The target is the acetolactate synthase small subunit from Actinomycetota.

Target sequence: MSAHTISVRLENRPGALARVSQLFSRRGYNIQSLAVGPTERPDISRLTLRVDCSEHSLEQIEKQMHKLVNVLRVTELRPDEAVERELALITVSVATDRRAELVALSQVAGAQVADIGRDAITFEFVGRPDQVEAFEELVRPYGVRELVRTGRVGLRRPSATARGAQPSVNV

Starting binder sequence: MEEMLEALRAAIEIGATSISVDMEGASHADQVRILKVLAEYPPRPRSGPTVTRTKQFEHDGVQFTLTYTYNADDDDDDDN

Modelled complex:
Amino acid sequence: MSAHTISVRLENRPGALARVSQLFSRRGYNIQSLAVGPTERPDISRLTLRVDCSEHSLEQIEKQMHKLVNVLRVTELRPDEAVERELALITVSVATDRRAELVALSQVAGAQVADIGRDAITFEFVGRPDQVEAFEELVRPYGVRELVRTGRVGLRRPSATARGAQPSVNV
Amino acid sequence: MEEMLEALRAAIEIGATSISVDMEGASHADQVRILKVLAEYPPRPRSGPTVTRTKQFEHDGVQFTLTYTYNADDDDDDDN
């Protein structure tokens, strides 16, 4: 599957997402996840979309989004050009004699202990989506009792090189 | 699916500052239903400390994850 992440800055007012909803309904675009929230400017919100581009090109989707009256900017977030994060809460069953092993493993993986119960530990993990999946797989042999994952959020890296045309200079 | 949509509407009603939905594998019809509920949602500006809630739902073998954040000060005490 050819999934892509786009970041959309739009006017933060009632009905701002109505045109997006209508566009996606009309065109049949396939959304894997979305996130909408505030930005550094109170009059601007950000919509982060993960879209499957197997039937519709990313370029087509971006152009259609950019035509919407309340959309201010549309930017692809490539994995190497973006900071993406997802949160998971995972409750793992564990016998008392294996608790230290599991905690040590989770610490190496970068998880935090959120709660310790009689026969289980709840971990918090924040990372890239692939890291969240890897942590889930790491603890699965112990017995995952409960798992909650959020959708991803992302920002373009400030260190990323600007996309698009570079000035052509014959010097 | 109706449980997911009710939770989404409740998140909007409490005045969420942000909403995220993971719907990978969902049918187009289910995606449209979610987008239709979100059509009226404007994110409320952050006004202080926030609370984050995550809920999961399963429908037709697809797992949906709703995450939303709201201002801790927007509980019932601030609505009066």

All complexes are computer models, and the binding outcomes drawn from them are predicted rather than measured.

The first variant, L35->D, is far inferior by the score to the starting design. L35, in the binder's second helix, rests against target S21, F24 and I31, and its backbone hydrogen bonds to S21. With aspartate, the binder cannot be placed reliably, probably because a charged group is costly to bury against this largely nonpolar patch.

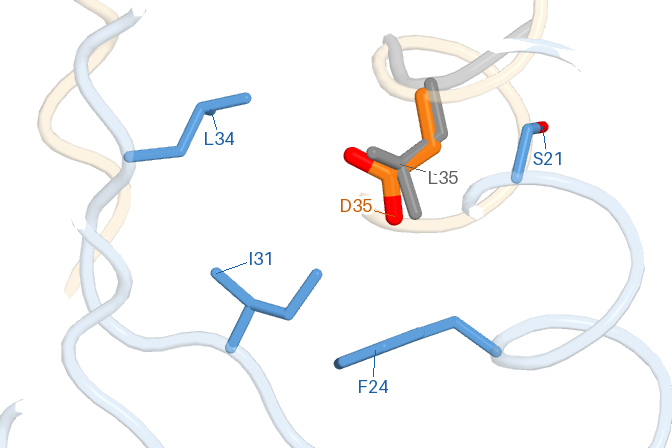
L35->D is overlaid on the earlier pose, with the old side chain in gray, the new one in orange and target S21, F24, I31 and L34 in blue. Throughout, dashed lines are the polar contacts of just the one model drawn; the text goes by what most predictions agree on, which may be fewer bonds.

A39->L has a strongly negative predicted effect. The alanine, one turn further along the same helix, sits against target A18, whereas the leucine variant has no dependable binding mode. This close approach between helices appears to suit a small side chain.

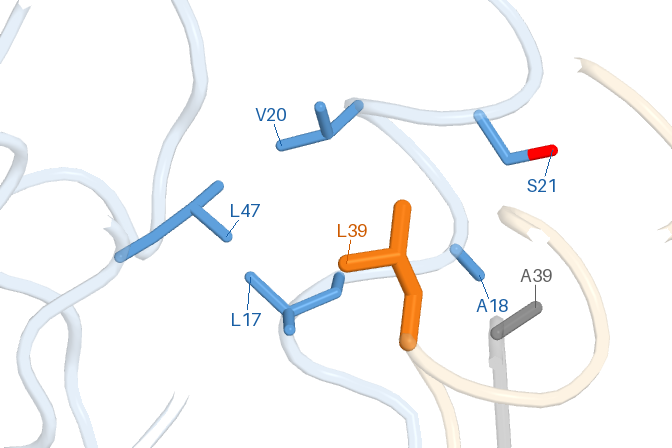
A39->L is shown with target L17, A18, V20, S21 and L47.

The double mutation I19->F/Q31->I is expected to reduce affinity. Binder I19, in the first strand, pairs through its backbone with target V36, while binder Q31, in the second helix, hydrogen bonds to target N30 and the backbone of target I31. The variant's placement is uncertain. An isoleucine side chain cannot form hydrogen bonds, which may contribute, but the two mutations are not separated here.

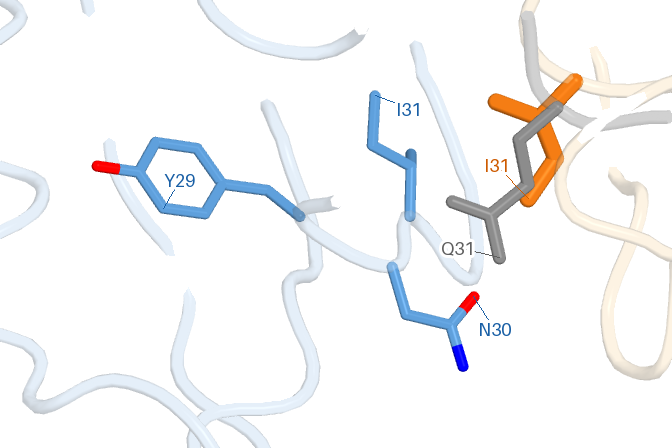
Binder Q31->I is shown with target Y29, N30 and I31.

T65->Q leaves predicted affinity about the same. In the binder's third strand, threonine touches target R149, while glutamine finds no consistent partner. That contact seems dispensable in the starting design, which remains the running best.

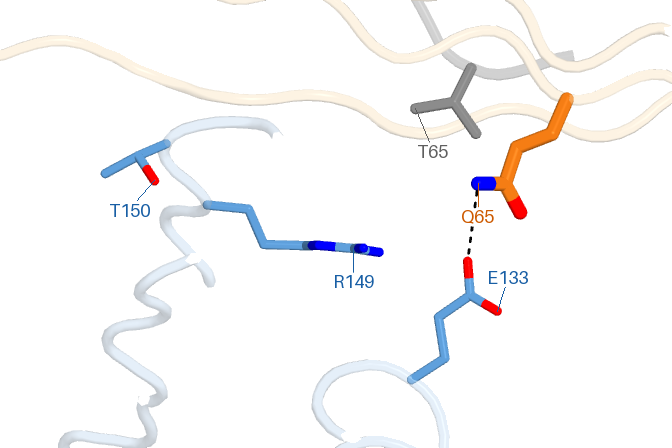
T65->Q appears beside target E133, R149 and T150.

For L35->F/P43->N, the predicted effect is roughly neutral, and neither mutation is kept. Phenylalanine retains contact with target S21, F24 and I31 and adds V20, though the hydrogen bond to S21 disappears. In the loop after the helix, binder N43 keeps the backbone bond to target N12, trades contact with V36 for P38 and hydrogen bonds to S45. Binder M23 loses its packing against target Q32. Position 35 seems to accept another large hydrophobic residue, although the mutations could offset each other.

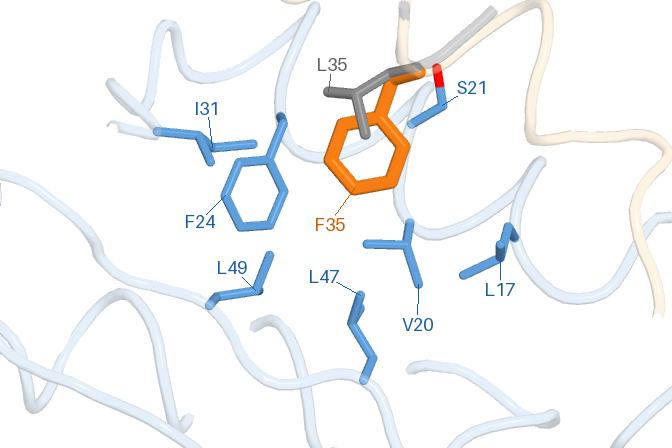
L35->F is shown among target L17, V20, S21, F24 and I31.

L35->S is expected to reduce affinity sharply. Leucine's contacts with target S21, F24 and I31 give way to a complex that cannot be modeled with confidence. Since serine is uncharged, losing nonpolar bulk here appears damaging in itself.

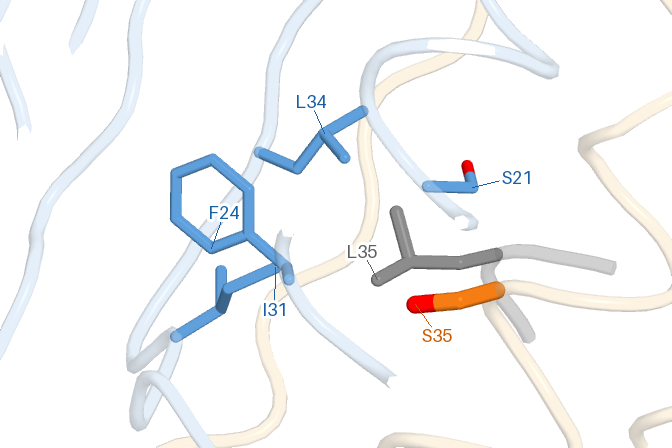
L35->S is shown with target S21, F24, I31 and L34.

By the score, Q31->E is inferior to the running best. Glutamine hydrogen bonds to target N30 and the I31 backbone, while the glutamate variant has no reliable placement. Glutamate is similar in shape but charged, and its side chain cannot donate a hydrogen bond, suggesting that a donor matters here.

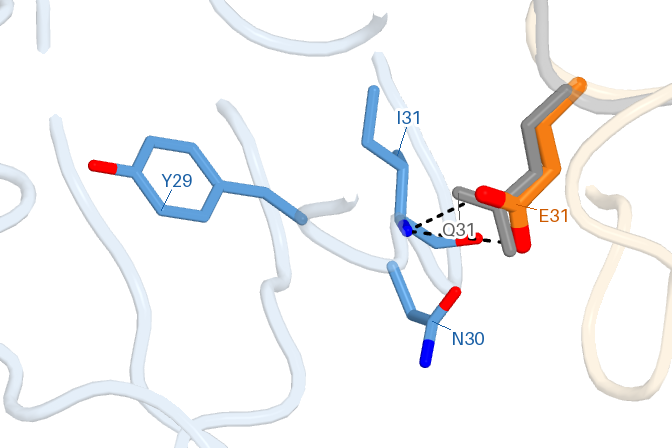
Binder Q31->E appears with target Y29, N30 and I31.

T54->I has a strongly positive predicted effect and gives the new running best. Threonine, in the binder's second strand, contacts only target V148, whereas isoleucine also reaches L89. Replacing a hydroxyl with more hydrocarbon plausibly suits these aliphatic residues, and the gain comes despite binder M23 no longer packing against target Q32.

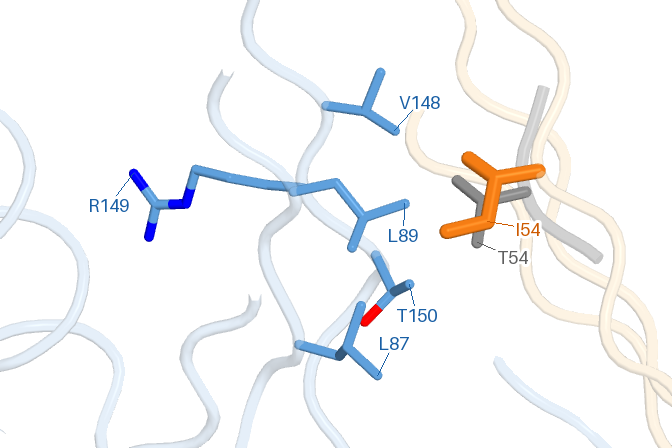
T54->I is shown with target L87, L89, V148, R149 and T150.

At the same position, I54->E is far inferior by the score. Isoleucine lies against target L89 and V148, but with glutamate no trustworthy arrangement emerges. A charge is probably poorly accommodated on this hydrophobic surface, and I54 stays.

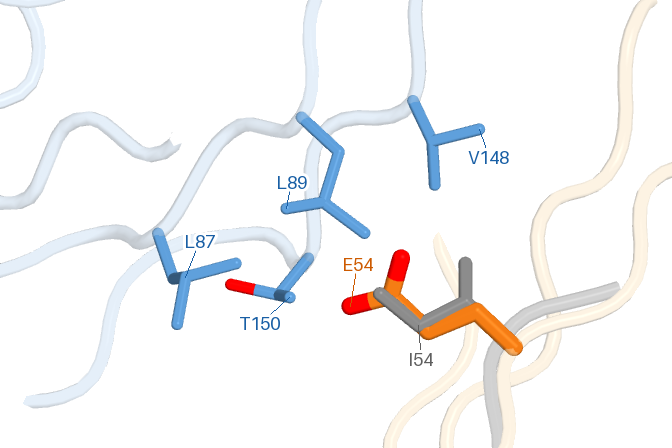
I54->E is shown with target L87, L89, V148 and T150.

The predicted effect of A39->Y is negative. Tyrosine keeps alanine's contact with target A18 and extends to S21 and Q22, yet binder P43 loses target P38 and binder I54 loses target L89. The ring may shift the binder enough to trade distant contacts for local ones, again suggesting that position 39 is best kept small.

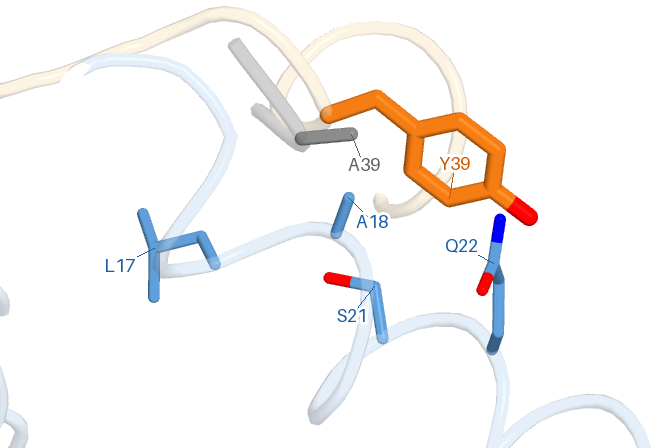
A39->Y appears beside target L17, A18, S21 and Q22.

E24->Q is level with the running best by the score and is not adopted. Either residue in this binder loop lies against target Q32 and pairs with its backbone, so the charge seems unimportant. Elsewhere, binder S20 gains a hydrogen bond to the target T150 backbone, and binder M23 loses contact with target L34.

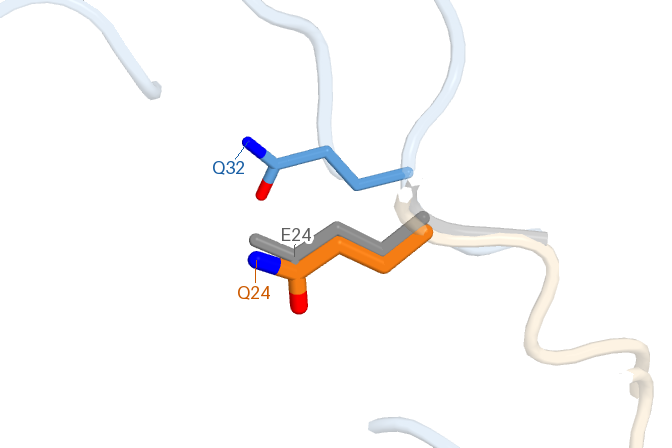
E24->Q is shown with target Q32.

Q56->H is expected to reduce affinity. Glutamine, in the binder's second strand, hydrogen bonds to the backbone of target L147 and leans on V148, while histidine only grazes L147. The less flexible ring probably cannot reproduce the amide's geometry, and a new bond from binder E40 to the target G15 backbone does not appear to compensate.

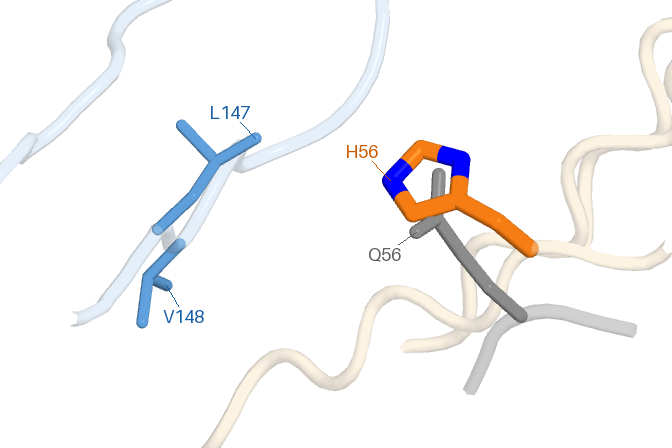
Q56->H is shown with target L147 and V148.

D22->N is superior by the score and joins I54 in the running best. Aspartate, in the binder's first strand, makes only marginal contact with target Q32 and S33, whereas asparagine hydrogen bonds to the backbone of target R149. Binder S20 also bonds to the target T150 backbone, and binder T65 gains contact with target R149. The amide's ability to donate a hydrogen bond is a likely cause. Removing a negative charge, which lies near target E86 in the starting model, may also help.

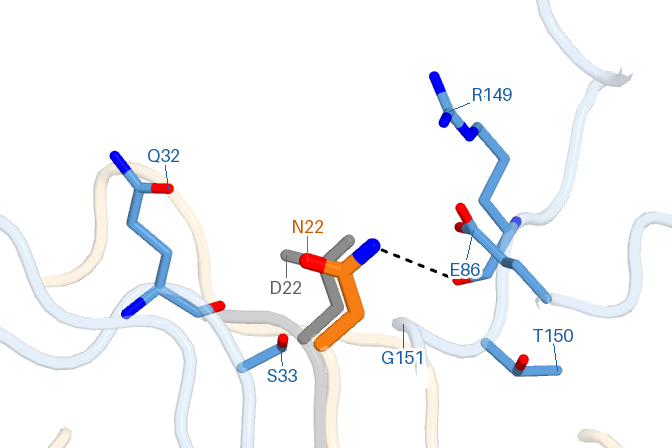
D22->N appears among target Q32, S33, E86, R149, T150 and G151.

With E24->Q/I54->M, predicted affinity is essentially unchanged, and the running best stands. Binder position 24 engages target Q32 as before, while methionine adds target L87 and T150 to isoleucine's L89 and V148. Hydrophobic character at position 54 seems to matter more than extra reach.

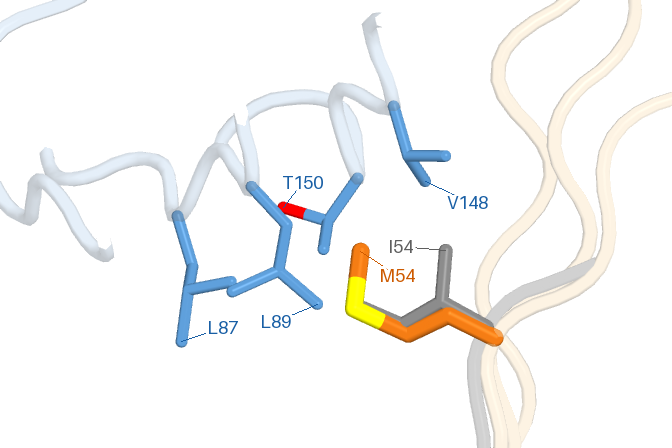
I54->M is shown with target L87, L89, V148 and T150.

A large negative effect is predicted for I19->W/E24->Y. Both positions keep their backbone bonds, to target V36 and Q32 respectively, and tryptophan now also lies against V36. However, binder Y41 loses target V36, binder L38 loses target L34, and binder A39 loses a backbone bond to target G15 while gaining contact with L17. Tryptophan may crowd the neighboring helix and loop, but a contribution from Y24 cannot be excluded.

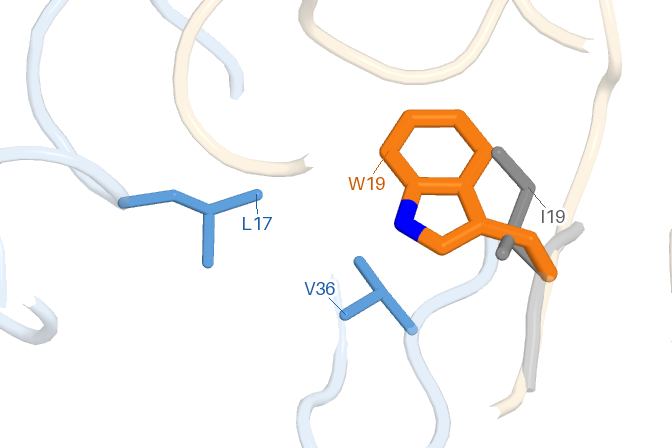
I19->W is shown with target L17 and V36.

Y41->F/P42->T is expected to enhance affinity, and both mutations are carried forward. In this binder loop, phenylalanine keeps target V36 and adds L17, while threonine contacts target N12 and R13 in place of proline's R13 and P14. Binder L35 gains a backbone bond to target S21, although binder A39 loses its bond to target G15 and binder P43 its contact with target P38. Removing the tyrosine hydroxyl may suit the nonpolar surface, and replacing proline may let the loop adjust, but neither can be credited alone.

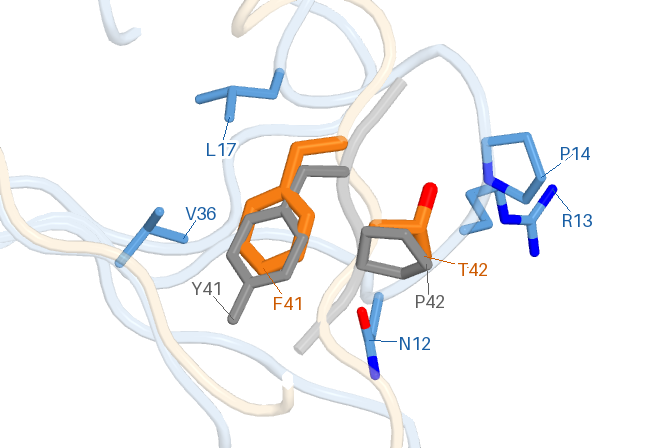
Y41->F/P42->T appears with target N12, R13, P14, L17 and V36.

M23->L makes little difference by the score and is not retained. In the loop after the binder's first strand, leucine preserves methionine's contact with target I31 and backbone bond to Q32, and adds packing against Q32 and S33. Meanwhile, binder Q31 gives up target N30 for a bond to the Y29 backbone. These changes may roughly cancel.

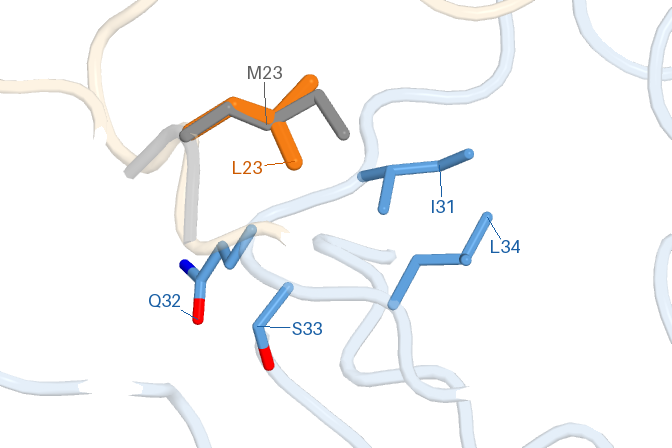
M23->L is shown with target I31, Q32, S33 and L34.

Made on the current running best, L35->S has a negative predicted effect. Serine keeps the backbone bond to target S21 but loses leucine's packing against S21 and I31. Binder A39 gains a backbone bond to target A18, and binder P43 a contact with target N12. The penalty is milder than in the starting design, perhaps because the improved interface elsewhere holds the binder in place.

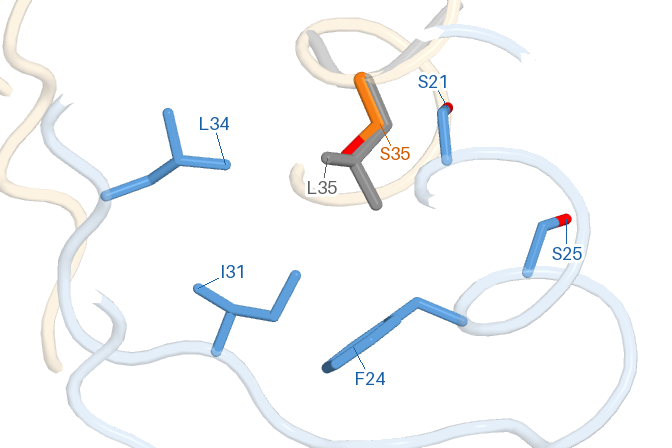
L35->S appears with target S21, F24, S25, I31 and L34.

The best design overall carries D22->N/Y41->F/P42->T/T54->I. It is far superior to the starting design by the score, and its interface is modeled with confidence.

Final binder sequence: MEEMLEALRAAIEIGATSISVNMEGASHADQVRILKVLAEFTPRPRSGPTVTRIKQFEHDGVQFTLTYTYNADDDDDDDN

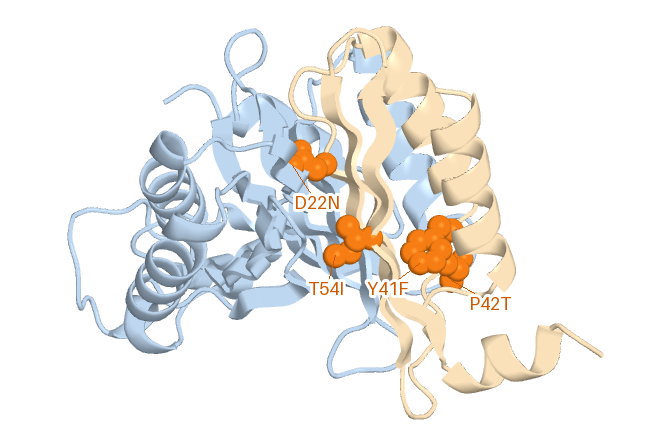
The whole final complex shows the target in pale blue and the binder in pale orange, with side chains that differ from the start as orange spheres.

Against this target, the predictions favor a binder whose residues 19, 21, 23 and 24 pair through their backbones with the target strand at V36, L34 and Q32. Around that pairing, they favor hydrophobic side chains: leucine or possibly phenylalanine at 35 against target S21 and I31, and isoleucine or methionine at 54 against target L89 and V148. Phenylalanine at 41, against target L17 and V36, is favored together with threonine at 42. Neutral amides are preferred at binder positions 22, 31 and 56, where they hydrogen bond to the target backbone at R149, I31 and L147, and alanine is preferred at 39, opposite target A18.

Conservative changes at binder positions 23 and 24, and glutamine at 65, appear tolerated without benefit. The predictions disfavor acidic residues at 22, 31, 35 and 54, serine at 35, histidine at 56 and bulky residues at 39. Aromatic residues at 19 also warrant caution, although they are tested only alongside other mutations.